# VHH binder against a methyltransferase: substitution notes

The site on this target is awkward because it is chemically mixed. Greasy side chains sit beside lysines, an arginine and a glutamate, so a binder has to bury oily surface without stranding charge. The target is the bacterial methylated-DNA--protein-cysteine methyltransferase, a repair enzyme that moves alkyl groups from damaged DNA onto one of its own cysteines. The binder is a nanobody of 113 residues. All structures here are models, and every shift in binding is a computed prediction, not a measurement.

Target sequence: MFRSKKIQTPLGEMLAIKSEKGLCMLEFFDGKSTEKQLKEIENLGEILEKDDEILNRLETELNNYFKGNLKEFTIPLDLIGTDFQKKVWNELIKIPFGETRSYKDQSIAVGDLLAIRAVANANGKNKIAIVVPCHRVIGSDGSLTGYAGGKKRKQFLLELESKQLNLF

Starting binder, the first reference: DVQLQASGGGSVQAGGSLRLSCVASQNFTIDWMAGWYRQVPGSQRERVALILRDHPVYAGSVEGRFTISRDNAKNSIYLQMNNLKPEDSAVYYCRALDDNSYWGQGTQVTVSS

The predicted pose of the binder on its target:
Amino acid sequence: MFRSKKIQTPLGEMLAIKSEKGLCMLEFFDGKSTEKQLKEIENLGEILEKDDEILNRLETELNNYFKGNLKEFTIPLDLIGTDFQKKVWNELIKIPFGETRSYKDQSIAVGDLLAIRAVANANGKNKIAIVVPCHRVIGSDGSLTGYAGGKKRKQFLLELESKQLNLF
Amino acid sequence: DVQLQASGGGSVQAGGSLRLSCVASQNFTIDWMAGWYRQVPGSQRERVALILRDHPVYAGSVEGRFTISRDNAKNSIYLQMNNLKPEDSAVYYCRALDDNSYWGQGTQVTVSS
């Protein structure tokens, strides 16, 4: 049983979906992977658009995040994916608000420098935008490619989180 | 080439107000993200206020005193600065972000005790 909520944000409308265990999807409706990710969840069970305490708390936390007033989300997560994907996504969660990693450094944190391509692929399959902060991983040259919500959204999220100019 | 023209700086006593303006050239429309930044000599530029379409974000030190706004008809952003303090003294820069980052020339704000 899954529950869903539509959440308005300054970056556009997002679809949030939770399981019994926690948030399993948060994506922009016009995101490149959103339709595919939604179908993956639909194959696992019925989705009901219904108010839920955790989804309402998520909306509150997102509103505070976009005001710059929230640096850490407290929403319980249900990471749905392969063991390797979950390992990558759990390492993403460790990147603090206002900090970034290169794809190389993220591969080292995951435990294998030679896995850069696999780590980048797993980053791109993150279903929980913002809360699992794949936007905080950038190219070693500072490039902002590889974000499912698009470069402009990634640019804004990084700028929102920075006290000082981190992007050129 | 894109030009951002910042203006409105000056000297004011503590408690006073100033309004900064930033106008983009005709070949660019401010329609995504823009902001105001400030720099004290010897420090990096710091974000003062950011606006994404109609959504403002403020540094904690200026929240409640400063207001960023946008006027699409004039292709401009503004920073209304009220209840100014000596620690607000800095060179203020406007910035517009799209596929590229564009900066205006700095405008000096000096707040005296």
């Amino acid at each position: 049983m899954f529950r869903s909520k539509k959440i308005q944000t300054p970056l556009g409308e997002m679809l949030a979906i939770k399981s019994e265990k926690g948030l399993c999807m948060l994506e922009f409706f016009d995101g490149k992977s959103t339709e595919k990710q939604l179908k993956e969840i639909e194959n696992l069970g019925e989705i009901l658009e219904k108010d839920d305490e955790i989804l309402n708390r998520l909306e509150t936390e997102l509103n505070n995040y976009f005001k710059g007033n929230l640096k850490e989300f407290t929403i319980p997560l249900d990471l749905i994916g392969t063991d390797f994907q979950k390992k990558v996504w759990n390492e993403l969660i460790k990147i603090p608000f206002g900090e970034t990693r290169s794809y190389k450094d993220q591969s080292i944190a995951v435990g294998d420098l030679l896995a850069i391509r696999a780590v980048a692929n797993a980053n791109g399959k993150n279903k929980i935008a913002i809360v699992v902060p794949c936007h905080r991983v950038i190219g070693s040259d500072g490039s902002l490619t590889g974000y499912a919500g698009g470069k402009k959204r990634k640019q804004f999220l990084l700028e929102l989180e920075s006290k000082q100019l981190n992007l050129f | 080439d894109v030009q951002l023209q910042a203006s409105g700086g000056g000297s004011v006593q503590a408690g006073g107000s100033l309004r900064l303006s930033c106008v983009a050239s005709q070949n660019f429309t401010i329609d995504w993200m823009a902001g105001w930044y400030r720099q004290v000599p010897g420090s990096q530029r710091e974000r003062v206020a950011l606006i994404l379409r109609d959504h403002p974000v403020y540094a904690g030190s200026v929240e409640g005193r400063f207001t960023i706004s946008r006027d699409n008809a004039k292709n401009s952003i503004y920073l209304q600065m009220n209840n100014l303090k000596p620690e607000d003294s800095a060179v203020y820069y406007c910035r517009a972000l799209d596929d590229n980052s564009y900066w205006g020339q700095g405008t000096q704000v000096t707040v005296s005790s």

Residues are numbered sequentially along each chain, not by an antibody scheme. The target's surface is built from a helix carrying K152, Q155, F156, E159 and L160, flanked by a loop at P10 and L11, a patch at F66 and K67, and a tail running from S162 to L167. The starting binder meets the helix with all three CDRs, while framework residues such as R47 and W103 reach the tail.

1. The substitution is W32L, in CDR1. In the reference, W32 lies against the target's L11 and K152. The predicted affinity conferred by W32L trails that of the reference by a wide margin, so W32 stays. The model does not settle on a trustworthy placement for L32, so no new contacts can be read. A likely reason is size: leucine offers much less surface than tryptophan to cover the long side chain of K152.

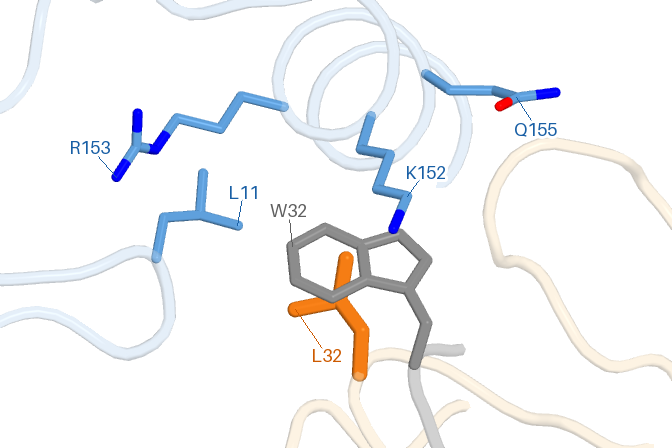
Close-up of W32L near the target's L11, K152, R153 and Q155, with the old side chain in gray, the new one in orange and the target in blue. Each close-up shows one of several predicted models, with close polar atoms joined by dashes; the discussion ignores those that don't recur across predictions.

2. Two CDR2 substitutions come together: L52V + V57D. In the reference, L52 sits against the target's P10, L11 and F156, and V57 rests on L160. Tried L52V + V57D; binding to the target drops steeply, per model, and the reference is unchanged. Neither new side chain is placed reliably. The aspartate probably contributes, since it sets a negative charge where a greasy side chain met leucine, but the pair cannot be separated here.

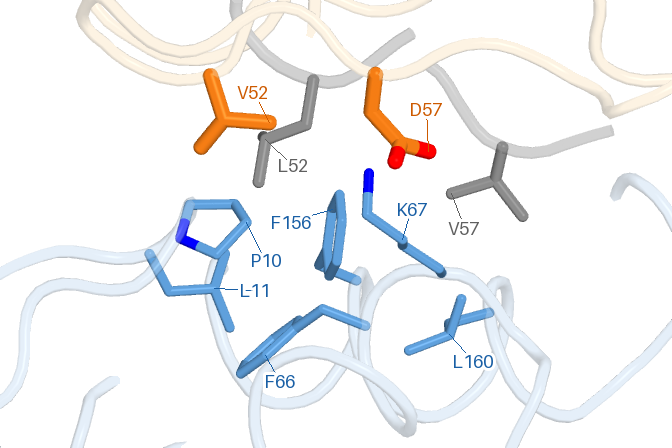
Close-up of L52V + V57D near the target's P10, L11, F66, K67, F156 and L160.

3. This round pairs L97K + S101H, both in CDR3. L97 packs against the target's Q155, while S101 has no lasting contact with the target. L97K + S101H is predicted to make binding much weaker, and both substitutions are dropped. The modelled positions of K97 and H101 are too uncertain to interpret. Trading an oily side chain for a charged one at 97 may be part of the cost, though the added bulk at 101 could matter as well.

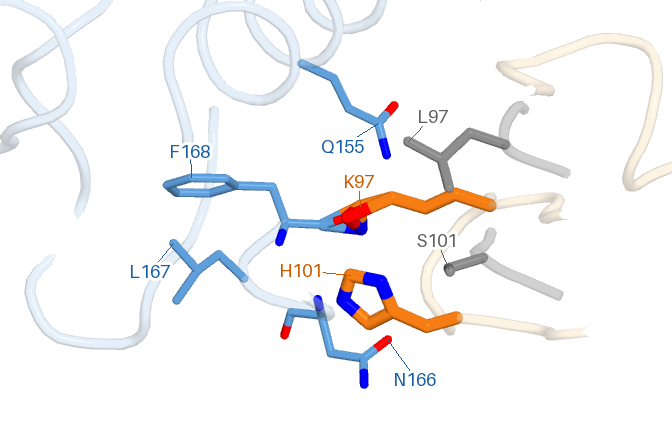
Close-up of L97K + S101H near the target's Q155, N166, L167 and F168.

4. L50F enlarges a greasy CDR2 side chain. L50 touches both F156 and E159 on the target's helix. Applied to this binder, L50F is predicted to be detrimental to binding the target, and L50 is kept. F50 still lies against E159 but loses F156. The likely reason is that the larger ring does not fit as well in the space leucine occupies.

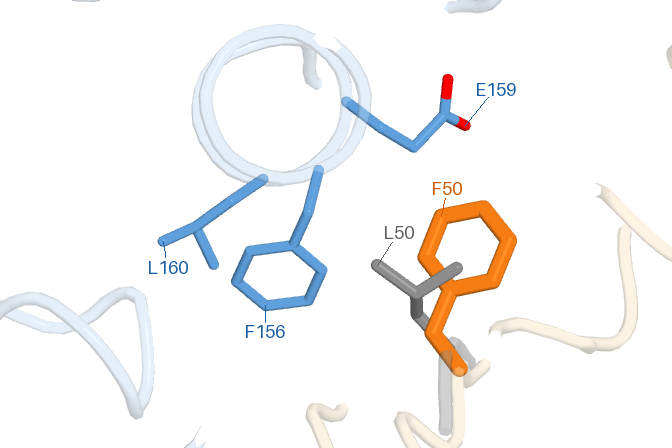
Close-up of L50F near the target's F156, E159 and L160.

5. R95M replaces a charged CDR3 side chain with an uncharged, flexible one. R95 forms a salt bridge with the target's E159. Tagged R95M; the binder now binds the target about as before, by prediction, and the reference keeps R95. M95 makes no lasting contact, and the binder's M33 also loses its packing on Q155. The contacts alone would suggest a cost, so they do not explain this near-tie.

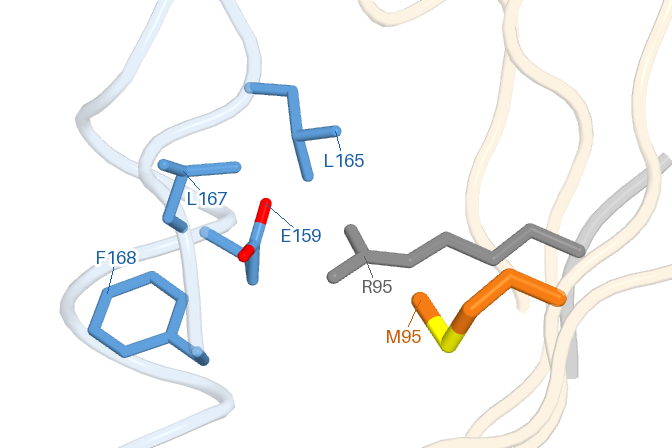
Close-up of R95M near the target's E159, L165, L167 and F168.

6. V57Y + L97Q changes CDR2 and CDR3 at once. V57 packs on the target's L160, and L97 on Q155. The V57Y + L97Q combination compromises predicted affinity for the target, and neither substitution is carried forward. Neither Y57 nor Q97 has a dependable modelled position. Glutamine is more polar than leucine and tyrosine is far bulkier than valine, so either could be at fault.

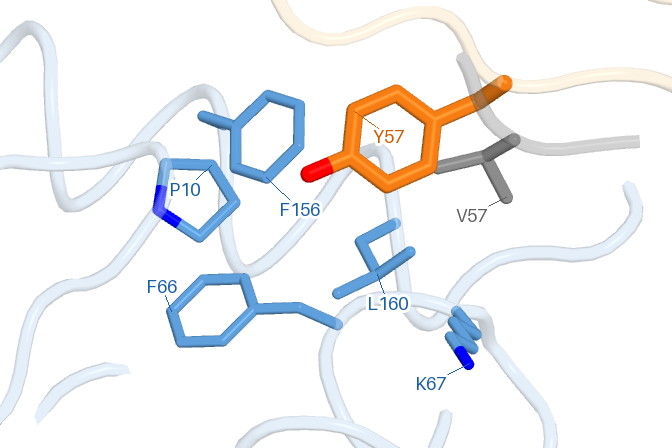
Close-up of V57Y near the target's P10, F66, K67, F156 and L160.

7. L97Y is tested alone, with L97 again starting from its packing on the target's Q155. The predicted affinity conferred by L97Y exceeds that of the reference, and Y97 joins the new reference. Y97 packs on both Q155 and E159 and adds a hydrogen bond to E159. In exchange, Q44 loses its contact with Q164, and D98 loses its salt bridge with K152. The gain probably comes from a larger aromatic side chain that also carries a polar group, giving it more to offer this part of the helix.

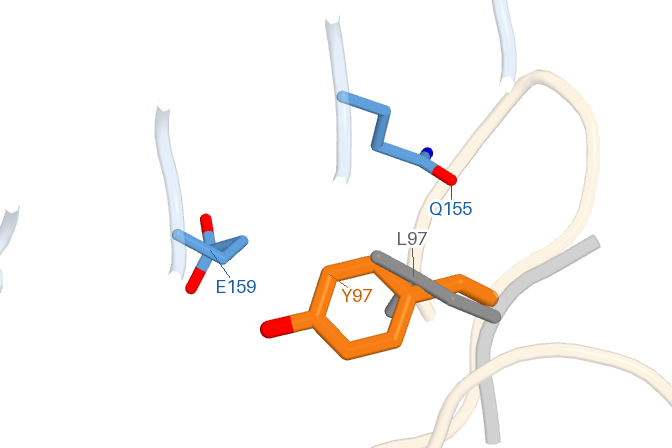
Close-up of L97Y near the target's Q155 and E159.

8. R95H returns to the position beside Y97. R95 still holds its salt bridge with the target's E159. Tried R95H; binding to the target drops, per model, and R95 remains. H95 has no lasting contact with the target. Loss of the charge pairing is a tempting reason, but R95M lost it too, at no clear predicted cost in the earlier reference. The contacts do not account for the difference.

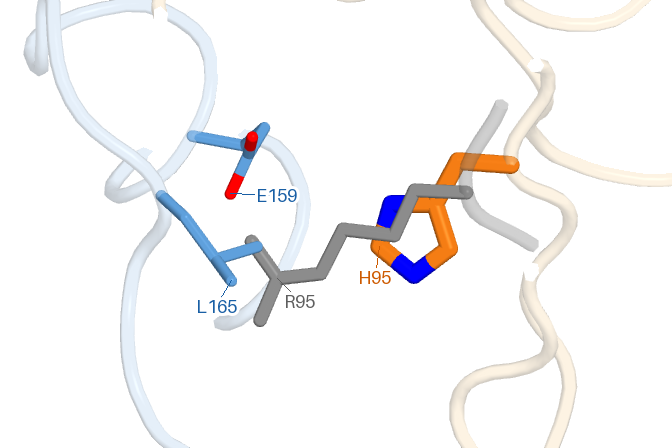
Close-up of R95H near the target's E159 and L165.

9. Y97W + N100G alters two CDR3 positions. Y97 packs on the target's Q155 and E159 and hydrogen-bonds to E159, while N100 only grazes Q155. Y97W + N100G is predicted to make binding stronger, and both substitutions enter the reference. W97 keeps the packing on Q155 and E159 but gives up the hydrogen bond. G100 still just brushes Q155, and the backbone of neighboring D99 now hydrogen-bonds to Q155. Tryptophan's broader aromatic surface may help, but the share owed to glycine is unknown.

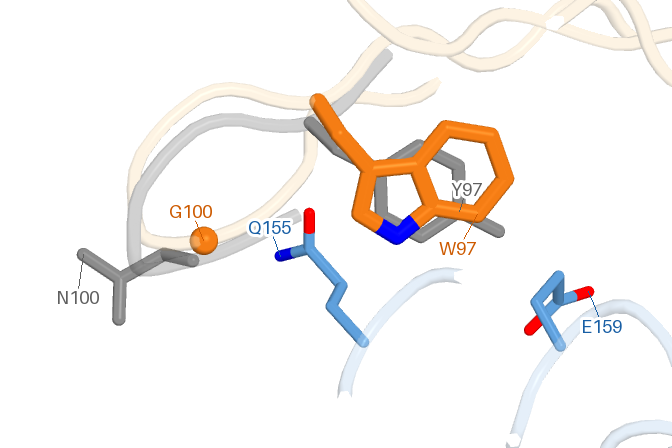
Close-up of Y97W + N100G near the target's Q155 and E159.

10. L52V + P56E brings valine back to position 52, this time with a different partner. L52 covers the target's P10, L11 and F156; P56 has no steady contact. Applied to this binder, L52V + P56E is predicted to be beneficial for binding the target, and both are carried forward. V52 keeps only F156, and E56 touches nothing lasting. The listed contacts shrink, so they do not explain the gain, nor do they show which substitution provides it.

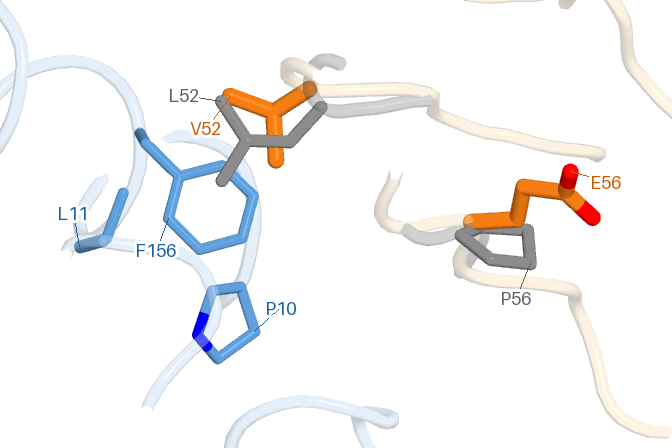
Close-up of L52V + P56E near the target's P10, L11 and F156.

11. S101T adds one methyl group in CDR3. S101 has no steady contact with the target. Tagged S101T; the binder now binds the target less readily, by prediction, so S101 stays. T101 does not touch the target either, but the hydrogen bond from D99's backbone to Q155 disappears. The effect therefore looks indirect, with the slightly larger side chain perhaps disturbing the loop around it.

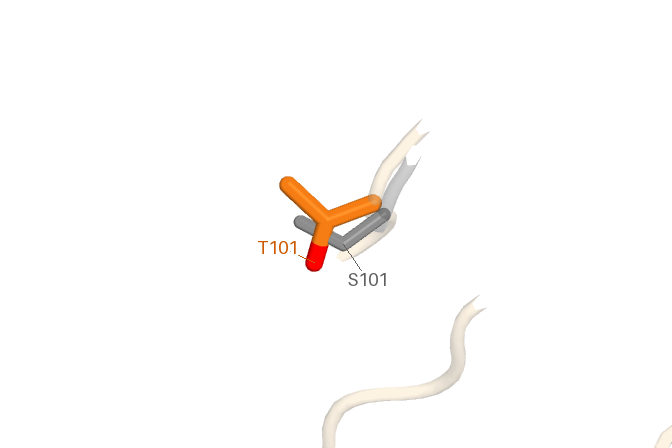
Close-up of S101T, with no target residue near enough to be drawn.

12. G100N + S101T restores the original asparagine at 100 alongside the threonine just described. G100 grazes the target's Q155, and S101 has no steady contact. The G100N + S101T pair compromises predicted affinity for the target, and the reference does not change. N100 touches Q155 as lightly as glycine did, T101 remains clear of the target, and the D99 backbone hydrogen bond to Q155 is lost again. Since S101T alone shows the same loss, this round says little about position 100.

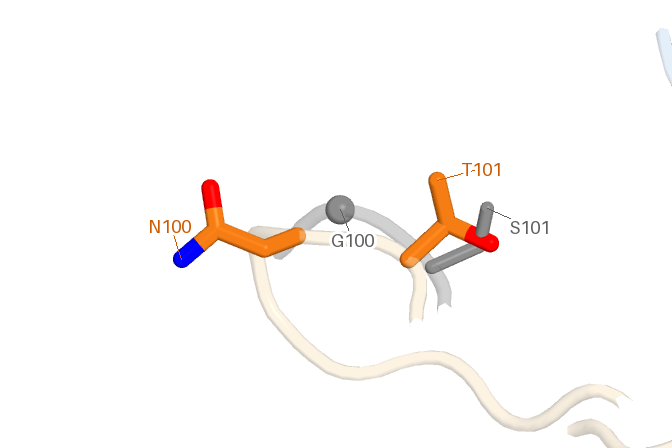
Close-up of G100N + S101T, with no target residue near enough to be drawn.

13. L50F + V57T revisits two CDR2 positions. L50 packs on the target's F156 and E159, and V57 on L160. The predicted affinity conferred by L50F + V57T trails that of the reference by a wide margin, and both are discarded. F50 now meets F156 and L160 but not E159, while T57 only skims F66 and K67. R45 loses its backbone pairing with L165, and R47 its packing on L160. The bulk of phenylalanine and the added polarity of threonine are both plausible causes.

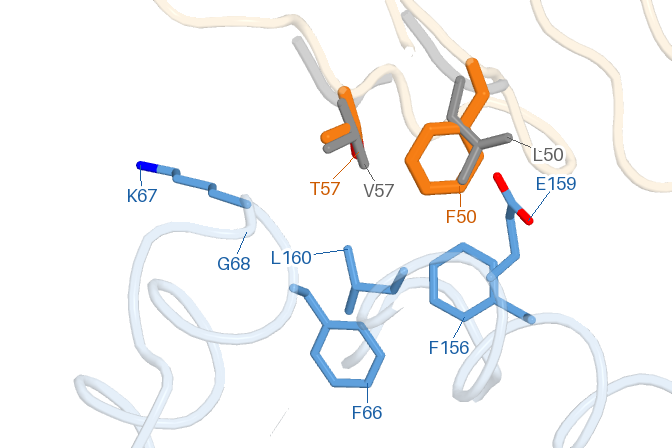
Close-up of L50F + V57T near the target's F66, K67, G68, F156, E159 and L160.

14. W97H swaps the large CDR3 aromatic for a smaller, more polar ring. W97 packs on the target's Q155 and E159. Tried W97H; binding to the target drops, per model, and W97 is retained. H97 still reaches both residues, and R95 gains packing on E159, but D99's backbone hydrogen bond to Q155 is gone. The smaller ring probably covers less of the surface.

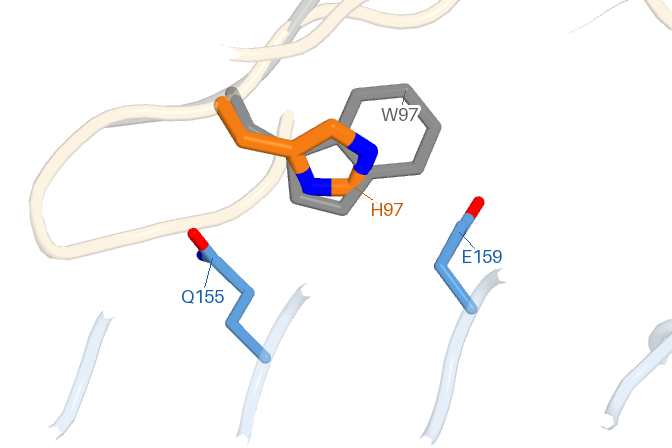
Close-up of W97H near the target's Q155 and E159.

15. R95H + D98W changes two more CDR3 residues. R95 forms its salt bridge with the target's E159, and D98 hydrogen-bonds to Q155 through its backbone. R95H + D98W is predicted to make binding much weaker, so neither is kept. H95 only grazes E159, and W98 only grazes K152. Also lost are the hydrogen bonds to Q155 from W32 and from D99's backbone, along with R45's backbone pairing with L165. Such broad loss fits a large drop, but not a verdict on either substitution alone.

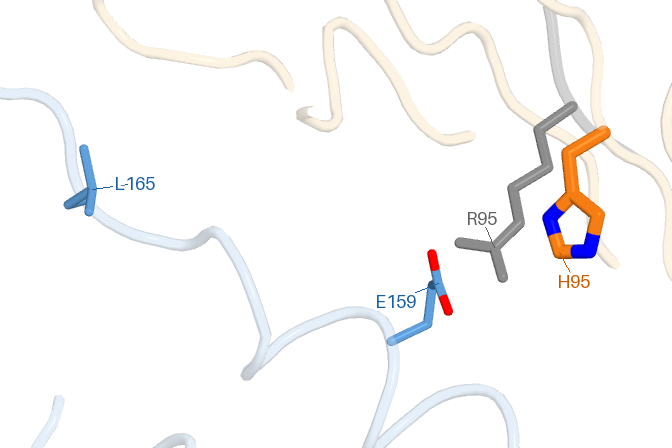
Close-up of R95H near the target's E159 and L165.

16. W32Y tries a smaller aromatic in CDR1. W32 now packs on the target's K152 and hydrogen-bonds to Q155. Applied to this binder, W32Y is predicted to be detrimental to binding the target, and W32 stays. Y32 still packs on K152 and hydrogen-bonds to that residue's backbone, but the bond to Q155 is lost, as is W97's packing on Q155. As with leucine, the smaller side chain likely covers less surface.

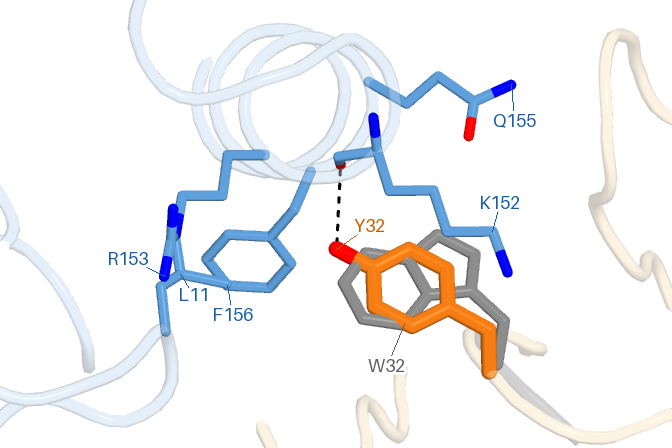
Close-up of W32Y near the target's L11, K152, R153, Q155 and F156.

17. Y58Q replaces an aromatic CDR2 residue with a polar one. Y58 has no steady contact with the target. Tagged Y58Q; the binder now binds the target less readily, by prediction, and Y58 is kept. Q58 makes no steady contact either, but nearby H55 loses its packing on F66. Y58 may therefore help indirectly, by supporting its neighbors.

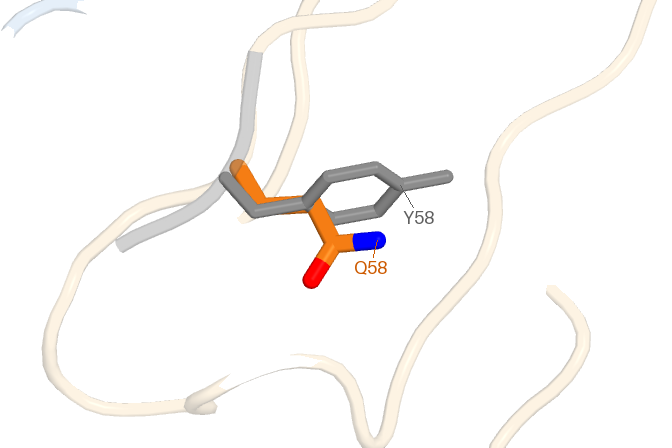
Close-up of Y58Q, with no target residue near enough to be drawn.

The best design overall is the reference set in round 10. It carries L52V + P56E + L97W + N100G relative to the starting binder, and its predicted binding is far better than the start's.

Final binder: DVQLQASGGGSVQAGGSLRLSCVASQNFTIDWMAGWYRQVPGSQRERVALIVRDHEVYAGSVEGRFTISRDNAKNSIYLQMNNLKPEDSAVYYCRAWDDGSYWGQGTQVTVSS

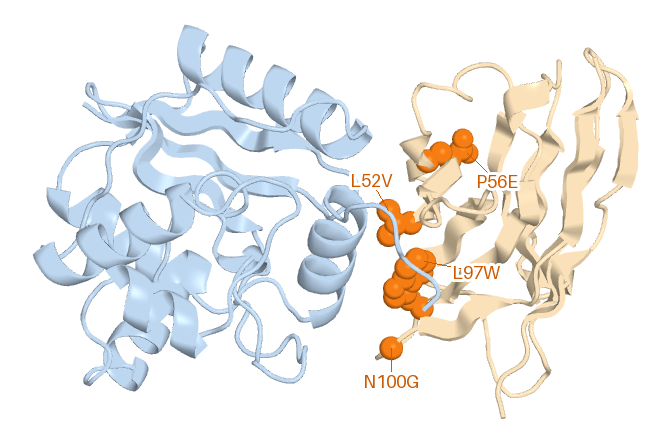
The whole final complex, with the target in pale blue, the binder in pale orange and the side chains that differ from the start as orange spheres.

What this target wants, as far as the predictions go, is a large aromatic at each end of the helix contact. At position 97, tyrosine improves on leucine, and tryptophan arrives with a further gain, though N100G came with it. Histidine does worse there, and lysine and glutamine appear only in losing pairs. At position 32, tryptophan is favored over both leucine and tyrosine, covering K152 and hydrogen-bonding to Q155.

CDR2 needs greasy side chains of modest size against F156 and L160. Leucine suits position 50 better than phenylalanine. Valine is the safest choice at 57, where aspartate, tyrosine and threonine all lose, though always with a partner. Valine at 52 is favored only together with P56E; beside V57D it belongs to a large loss.

At 95, arginine pairs with E159 and is the cautious choice. Histidine is disfavored, yet methionine once came out about even, so the salt bridge does not look strictly essential. The backbones of D98 and D99 both hydrogen-bond to Q155, and the D99 bond vanishes in several weaker variants. That argues for leaving the loop undisturbed, including the small serine at 101. Y58 also merits keeping, despite not touching the target.

Other contacts in the final model were never varied: M33 on the helix, Y37 to E159, R47 to the backbone of E159 and L160, H55 at P10 and F66, and W103 on L165. They are sensible to preserve, but their individual worth is untested. The predictions favor avoiding extra bulk at 50, a smaller side chain at 32, and small or polar replacements at 97.